Q: The target is CutA from a Planctomycetota bacterium, a member of a widespread protein family named for its link to tolerance of divalent metal ions. The binder is an antibody Fv, with each chain numbered straight through from its first residue. What surface does it face?
Target: MSDSPHVDTESEVVLVLSTFSDLATAETCAKHLVEHSNAACVQIDGPIRSVYQWKGDIQTDEEFRLLVKTSPESLDECVTALKQHHPYELPEIVVLHAHASAAYASWVTEQTSGRK
Starting VH and VL: VH: EVQLQQSGAELVRAGSSVKMSCKASGYTYSNQYINWVKQRPGQGLEWIGYIRTSNDETKYNEKFKGKTTLTVDKSSSTAYMQLRSLTSEDSAVYFCARTLNSKITGAMGYWGQGTTLTVSS VL: DIQMTQTTSSLSASLGDRVTISCRASQDISNHLNWYQQKPDGTVKLLIYYASSLFSGVPSRFSGSGSGTDYSLTISNLEQEDIATYFCQQDYGSTDTFGGGTKLEIK

Folding the sequences together gives this model.
């Protein structure tokens, strides 16, 4: 039997995906989420290209992606804060529940406990 | 907080051109869709077209192609609509309106107050 | 172009009434249907987008419903300030089109 590291089904983190039209507003939102303990970490990726149908035509946008790491307990507050600090009227907000290593999940929970 | 302020009423002669403005405030002016809508007296609303502020890309209702030119000046956050070869059929109120920043809907969330154009013979 | 039809051009109702304004599209528009209010002074405001989503700051007595080709705006508990003309509009096709409007009067 291997005694290797494993992902515990009770060691959960929540990933929240969103996109922004420019880096400056993405960075402002990311800093807010971390400063107010809505997220332990926010990764900003981009520029990315978003391709979609709009009003009968294929559109291409340049965007920046946020990947927000939060706890199940903080998810609702995190999403509320993300919406409040998002410049889009209808932003992408996609939530993924994931299992993580125990140490990482514990750190995410600690960082989002609301002790700031 | 989002506001679109349109230029004042115009009285112009048939056959001439007119250019009206729509100044935006209360948000970052990059990557917006600014629409123009015509309303003749006692009639409904008619979409003219839009301009995308990020790349100056325009789309026109076919009925208004050749009549209308849409432009933007990003430095002043101002959209412009020029109408040419004016006739009495062009007498109307013209609105500018910004599409919601969304991939889901092209709804026009914020409207200017309208510019009244009167074309005289 | 997609034709938008509001068969009722004017409507009278009493304060506190519930009214429903209908809009029909000439083809399936997949909930790409918006509702606007134009006050007598000419001011235009968005009420409902994407068939049923309430725009920010719009009173909850306004609601939208429908799908496919048939859509409705419902105003519950009519107030004096609801005197206006109501337009539906589709944003599904490459050319936006509006319904002819329904003028609401309160008697």
């Amino acid at each position: 039997m291997s005694d290797s590291p494993h992902v515990d089904t009770e060691s959960e983190v929540v990933l929240v995906l969103s996109t922004f039209s420019d880096l400056a507003t993405a960075e402002t939102c990311a800093k807010h989420l971390v400063e107010h303990s809505n997220a332990a970490c926010v990764q900003i990726d981009g520029p990315i290209r978003s391709v979609y149908q709009w009003k009968g035509d294929i559109q291409t946008d340049e965007e920046f992606r946020l990947l927000v790491k939060t706890s199940p307990e903080s998810l609702d507050e995190c999403v509320t804060a993300l919406k409040q600090h998002h410049p889009y009227e209808l932003p992408e907000i996609v939530v993924l529940h994931a299992h993580a290593s125990a140490a990482y999940a514990s750190w995410v929970t600690e960082q989002t406990s609301g002790r700031k | 907080e989002v506001q679109l302020q349109q230029s004042g009423a115009e009285l112009v002669r048939a056959g001439s051109s007119v250019k009206m403005s729509c100044k935006a405030s209360g948000y970052t002016y990059s990557n917006q869709y600014i629409n123009w809508v015509k309303q003749r007296p006692g009639q409904g609303l008619e979409w003219i077209g839009y301009i995308r502020t990020s790349n100056d890309e325009t789309k026109y209702n076919e009925k208004f192609k050749g009549k209308t030119t849409l432009t933007v000046d990003k430095s002043s956050s101002t959209a412009y609509m020029q109408l040419r070869s004016l006739t009495s059929e062009d007498s109307a109120v013209y609105f500018c309106a910004r599409t919601l920043n969304s991939k889901i809907t092209g709804a026009m969330g914020y409207w200017g107050q309208g510019t009244t154009l009167t074309v005289s013979s | 172009d997609i034709q938008m039809t509001q068969t009722t051009s004017s409507l009278s109702a009493s304060l506190g009434d519930r009214v429903t304004i209908s809009c029909r599209a000439s083809q399936d528009i997949s909930n790409h249907l918006n509702w606007y209010q134009q006050k007598p002074d000419g001011t235009v405001k968005l009420l409902i987008y994407y068939a049923s989503s309430l725009f920010s700051g719009v009173p909850s007595r306004f609601s939208g419903s429908g799908s496919g080709t048939d859509y409705s705006l419902t105003i519950s508990n009519l107030e004096q300030e609801d005197i206006a003309t109501y337009f539906c509009q589709q944003d599904y096709g490459s050319t936006d089109t509006f319904g002819g409007g329904t003028k609401l009067e309160i008697k």

A: The site joins strand residues Y52, W54, D57, Q59, D61 and E63 to a loop carrying Y88, E89 and L90. It is largely acidic, with W54 as an aromatic platform and K55 as a basic exception. In the starting model, VH Y33, Y50 and T99 pack on W54, while VH R52, K59, R98 and K103 pair with D61, D57, E89 and E63. VL D96 pairs with K55. All of this is computed, structures and rankings alike: they reflect how good an interface is predicted to be, and no experiment stands behind them.

Q: Take VH S102Y, in CDR-H3. How does this mutant compare with the parent sequence?

A: Predicted affinity is about level, so the parent sequence stays. S102 packs on target L90; Y102 reaches both L90 and P91, and VH Y29 and L100 gain contacts with P87 and L90. The larger aromatic ring suits this nonpolar patch, yet the added contact brings no predicted gain, and the contacts don't say why.

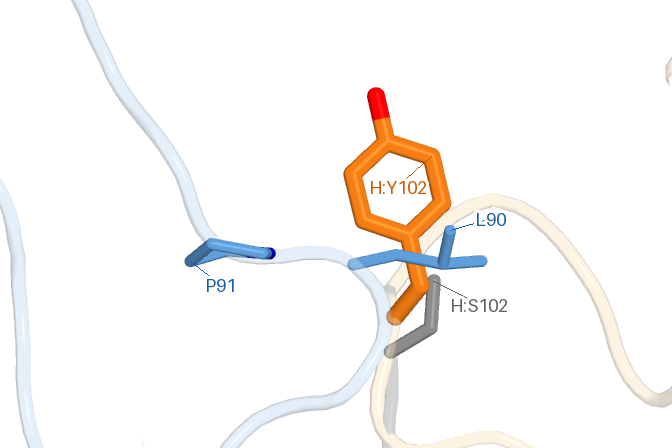
VH S102Y beside target L90 and P91, with the old side chain gray, the new one orange and the target blue. Only one of the repeated predictions is pictured each time, with dashes for its possible hydrogen bonds; the discussion ignores those that don't recur across predictions.

Q: Next is VH R52Y/N101M, one change in CDR-H2 and one in CDR-H3.

A: The modelled interface neither improves nor deteriorates, and the parent sequence is kept. R52 has a salt bridge with target D61 and a hydrogen bond to Q59; Y52 keeps only a hydrogen bond to D61. M101 still packs on Y88 and holds the same backbone bonds to E89 and L90 as N101. Those bonds probably survive because they don't depend on the side chain.

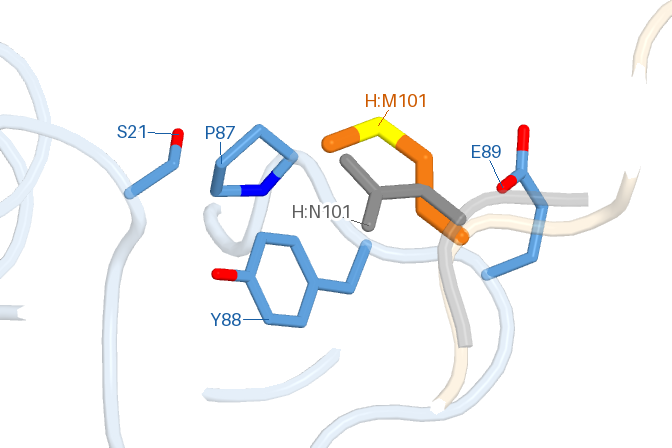
VH N101M near target S21, P87, Y88 and E89.

Q: What about VH N31K/Y33Q, both in CDR-H1?

A: This pair is also predicted to be level with the parent sequence, which remains in place. N31 makes little contact, whereas the K31 side chain hydrogen-bonds to the backbone of target S21 and E62. Q33 still packs on W54 but loses the hydrogen bond Y33 makes to Q59. A gain at one position may be offsetting a loss at the other, but the pair cannot show that.

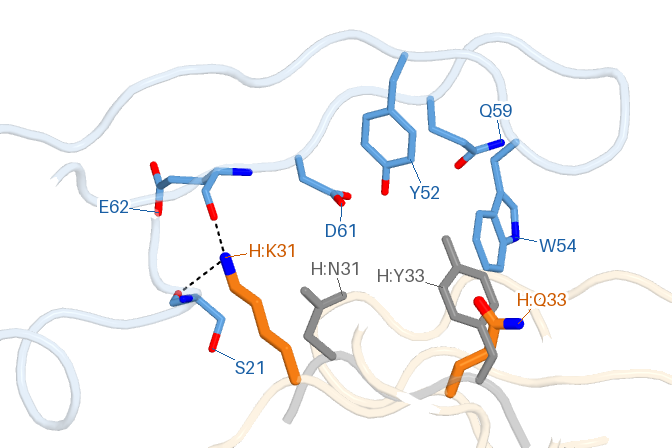
VH N31K and Y33Q facing target S21, Y52, W54, Q59, D61 and E62.

Q: VH G106S puts a small polar side chain into CDR-H3. Does it help?

A: There is no clear shift in predicted affinity, and the parent sequence stands. G106 sits close to target W54 with little contact, and S106 packs on W54 and K55. Meanwhile R52 loses its hydrogen bond to Q59, and T99 its packing on W54. The new contacts may simply replace the old ones.

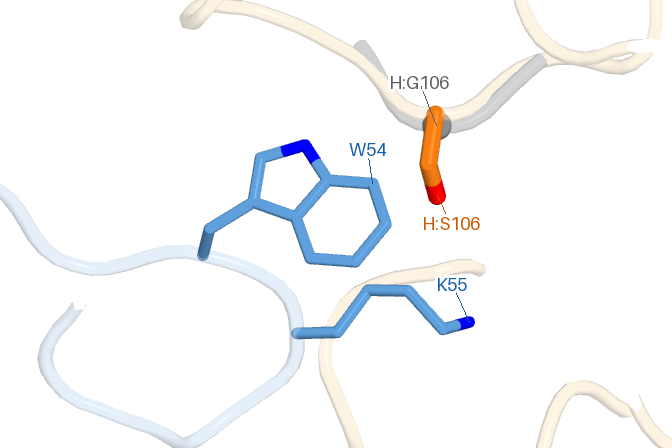
VH G106S against target W54 and K55.

Q: Now the light chain: VL Y92W, in CDR-L3.

A: Predicted affinity stays about where it was, so this change is not carried forward. Y92 lies near target K55 and G56, and W92 gains a backbone-to-backbone hydrogen bond with G56. On the heavy chain, Y33 loses its bond to Q59 and Y50 its packing on W54. The larger ring makes no side-chain contact of its own, which may be why it adds little.

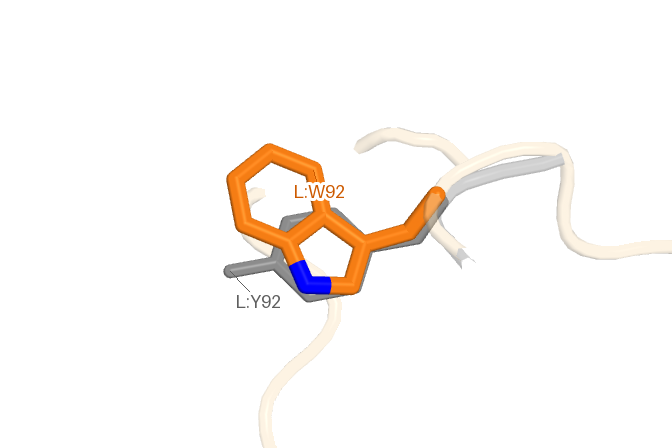
VL Y92W, with no target residue close enough to be drawn.

Q: VH K59Y/VL D96G alters a charged residue on each chain. What happens?

A: The mutant ranks level with the parent sequence, which is retained. Two salt bridges disappear: K59 with target D57, and D96 with K55. Neither replacement holds a steady contact. In exchange, VL S94 hydrogen-bonds to D57 and the backbone of K55, and the backbone of VL Y92 bonds to G56. These polar contacts may compensate for the lost charge pairs.

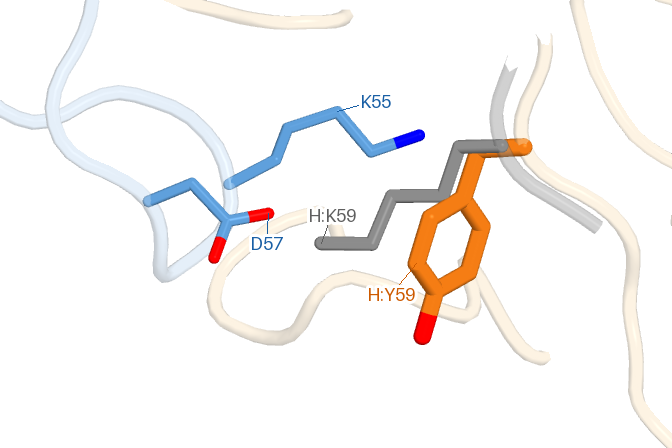
VH K59Y near target K55 and D57.

Q: And VL G93W, in CDR-L3?

A: No real difference is predicted, and the parent sequence continues. G93 barely meets target K55, while W93 packs on G56. Glycine offers a large ring little to grip, which may explain the flat result.

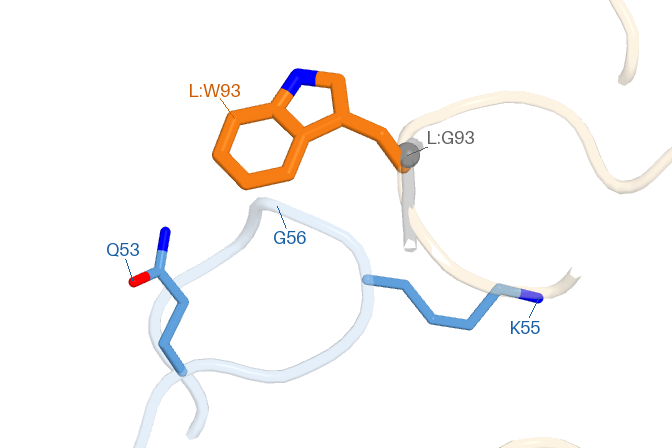
VL G93W by target Q53, K55 and G56.

Q: Consider VH Y29D/VL G93V, in CDR-H1 and CDR-L3.

A: Predicted affinity is higher, and both changes enter the parent sequence. Y29 has no steady contact; D29 hydrogen-bonds to target S21, although it also sits near the like charge of D22. Next to it, S30 now bonds to D22 through both its backbone and its side chain. V93 touches K55 as lightly as G93 did. The new polar contacts around CDR-H1 are the likelier reason, but the changes are not tested apart.

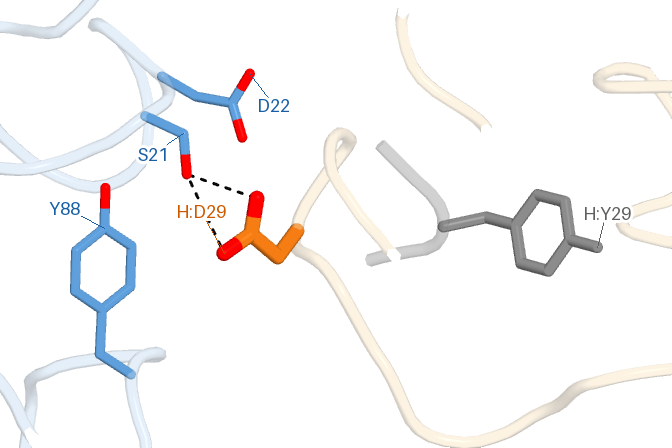
VH Y29D near target S21, D22 and Y88, with the old binder laid onto the new pose.

Q: From that new parent sequence, try VH N101F/VL Y49F.

A: The modelled interface deteriorates, and neither change is kept. F101 still packs on target Y88 and keeps the backbone-to-backbone bonds with E89 and L90, but a further backbone bond to E89 is gone. VL Y49 packs on L90, and F49 has no steady contact. S30 also loses its bonds to D22, while T105 gains a backbone bond to W54. The net loss of polar contacts probably matters, though the blame can't be divided.

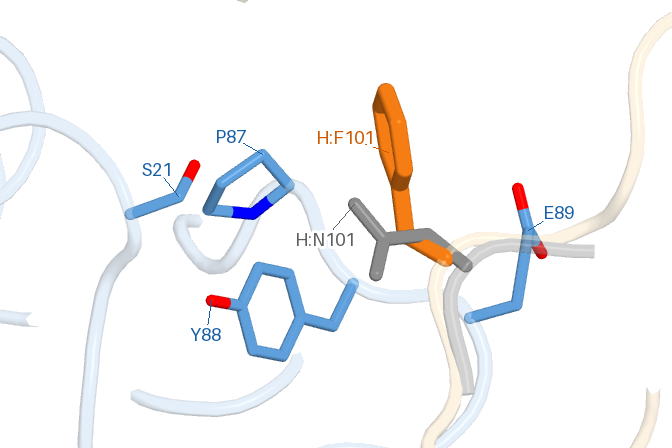
VH N101F near target S21, P87, Y88 and E89.

Q: What does VH N31K/N101K do?

A: It raises predicted affinity, and both lysines join the parent sequence. The K31 side chain again bonds to the backbone of target S21 and E62. K101 keeps N101's packing on Y88 and its backbone bonds to E89 and L90. S102 and T105 gain backbone bonds to W54, while R52 loses its bond to Q59 but keeps D61. Added positive charge probably suits this acidic surface, though neither lysine can be credited alone.

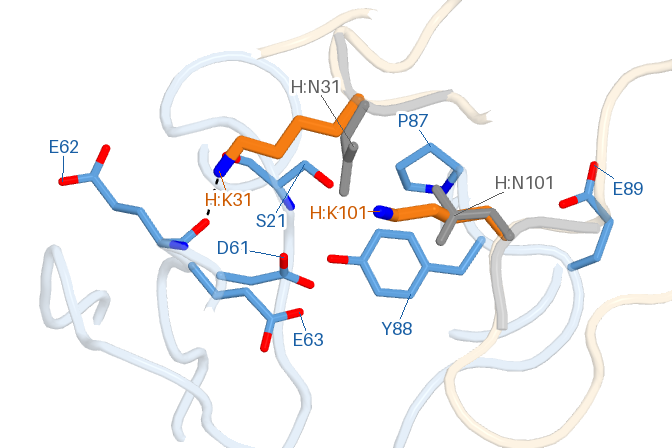
VH N31K and N101K among target S21, D61, E62, E63, P87, Y88 and E89.

Q: VH S102G removes a side chain from CDR-H3. What follows?

A: The modelled interface improves, and G102 is carried forward. As the only change, it earns the credit. The contacts don't explain it well: S102 packs on target L90 and makes a backbone bond to W54, and G102 gives up both. L100 now packs on L90, but it does so with Y102 too, where predicted affinity is level.

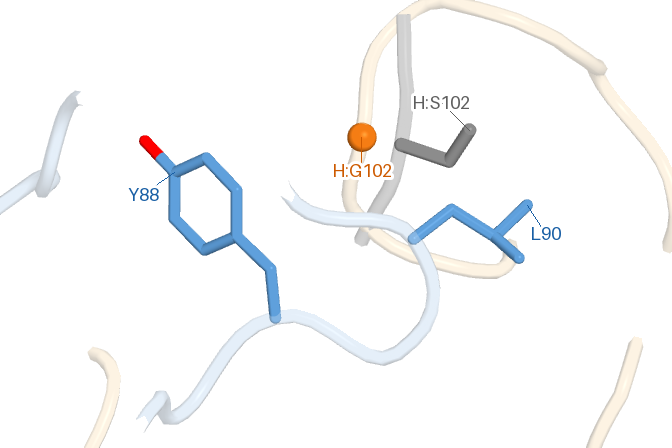
VH S102G beside target Y88 and L90.

Q: How does VH K31L/VL S94N fare?

A: Predicted affinity is lower, and the parent sequence holds. K31's bonds to the backbone of target S21 and E62 vanish. L31 packs on S21, D61 and Y88 instead, and S30 loses its bonds to D22. N94 keeps S94's backbone bond with K55. Leucine has no charge to offer the acidic residues here, a plausible reason, though the changes come together.

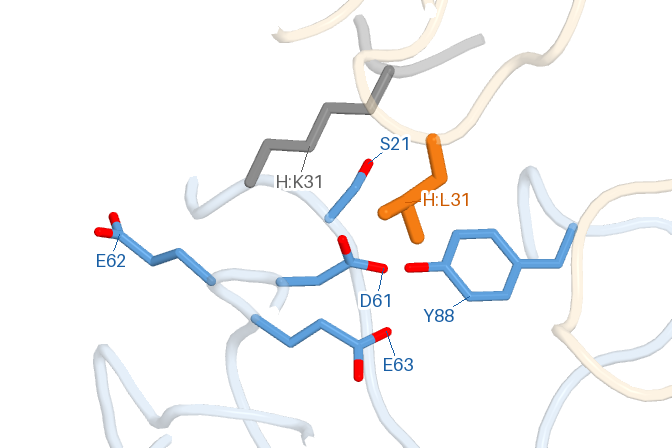
VH K31L near target S21, D61, E62, E63 and Y88.

Q: And VH S30Q/G106I, in CDR-H1 and CDR-H3?

A: The modelled interface deteriorates sharply, so both changes are dropped. S30 bonds to target D22, and Q30 has no steady contact. I106 packs on W54 and K55, but L100 loses L90, T105 its backbone bond to W54, and VL D91 its packing on K55. The bulkier side chains may disturb their surroundings; which does more harm is unknown.

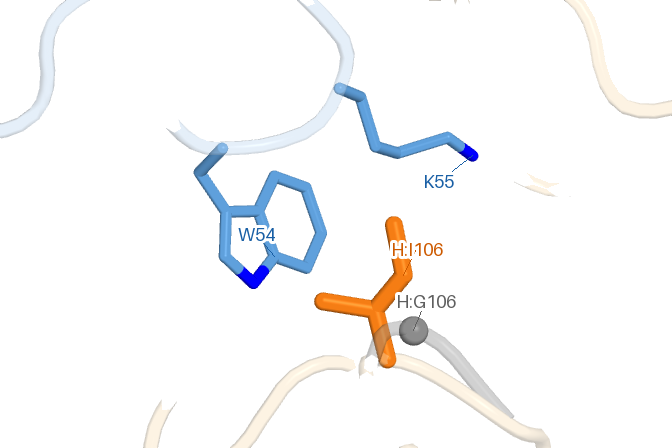
VH G106I against target W54 and K55.

Q: Now VH G106D/VL Y92R, both facing the area around K55.

A: This mutant has lower predicted affinity, and the parent sequence is unchanged. D106 gains hydrogen bonds to target W54 and the backbone of K55, and R92 keeps Y92's backbone bond with G56. Lost are Y33's bond to Q59, T105's backbone bond to W54 and VL D91's packing on K55. The new bonds apparently don't repay those losses.

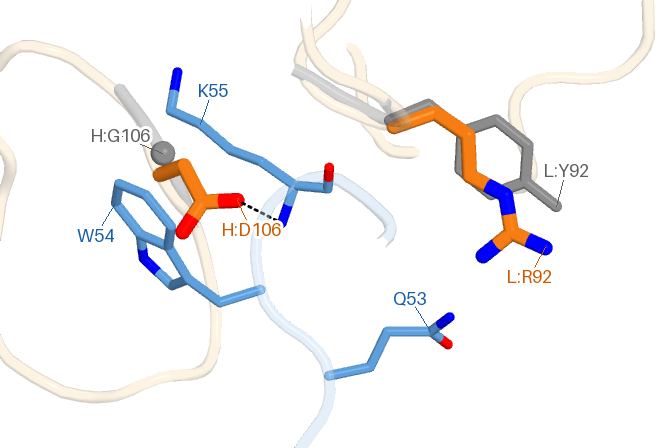
VH G106D and VL Y92R near target Q53, W54 and K55.

Q: Which design is best overall?

A: It is the parent sequence with VH Y29D, N31K, N101K and S102G and VL G93V, predicted to be far better than the start.
Final VH and VL: VH: EVQLQQSGAELVRAGSSVKMSCKASGYTDSKQYINWVKQRPGQGLEWIGYIRTSNDETKYNEKFKGKTTLTVDKSSSTAYMQLRSLTSEDSAVYFCARTLKGKITGAMGYWGQGTTLTVSS VL: DIQMTQTTSSLSASLGDRVTISCRASQDISNHLNWYQQKPDGTVKLLIYYASSLFSGVPSRFSGSGSGTDYSLTISNLEQEDIATYFCQQDYVSTDTFGGGTKLEIK

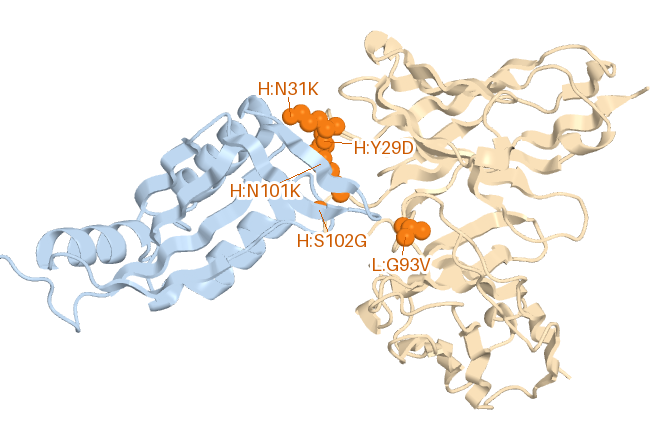
The whole final complex, target pale blue and binder pale orange, with the changed side chains as orange spheres.

Q: What, then, does this target want from a binder?

A: The predictions favor a basic heavy chain against the acidic surface: R52 near D61, K59 near D57, R98 near E89, K103 near E63, and lysines at 31 and 101. No single charge is proven essential, since R52Y and K59Y each sit in level pairs. Y33, Y50 and T99 supply packing for W54, and L100 does so for L90. In CDR-H1, small polar residues at 29 and 30 suit S21 and D22, even with D29's like charge nearby.

Glycine is favored at VH 102, the clearest single lesson. At VH 106, glycine or serine looks safe, while isoleucine and aspartate appear only in losing pairs. Phenylalanine at VH 101 and leucine at VH 31 carry the same caution. On the light chain, D96 complements K55 but may be replaceable, and larger rings at 92 or 93 bring no predicted gain. The broader lesson is that a new contact helps only if the established ones survive it.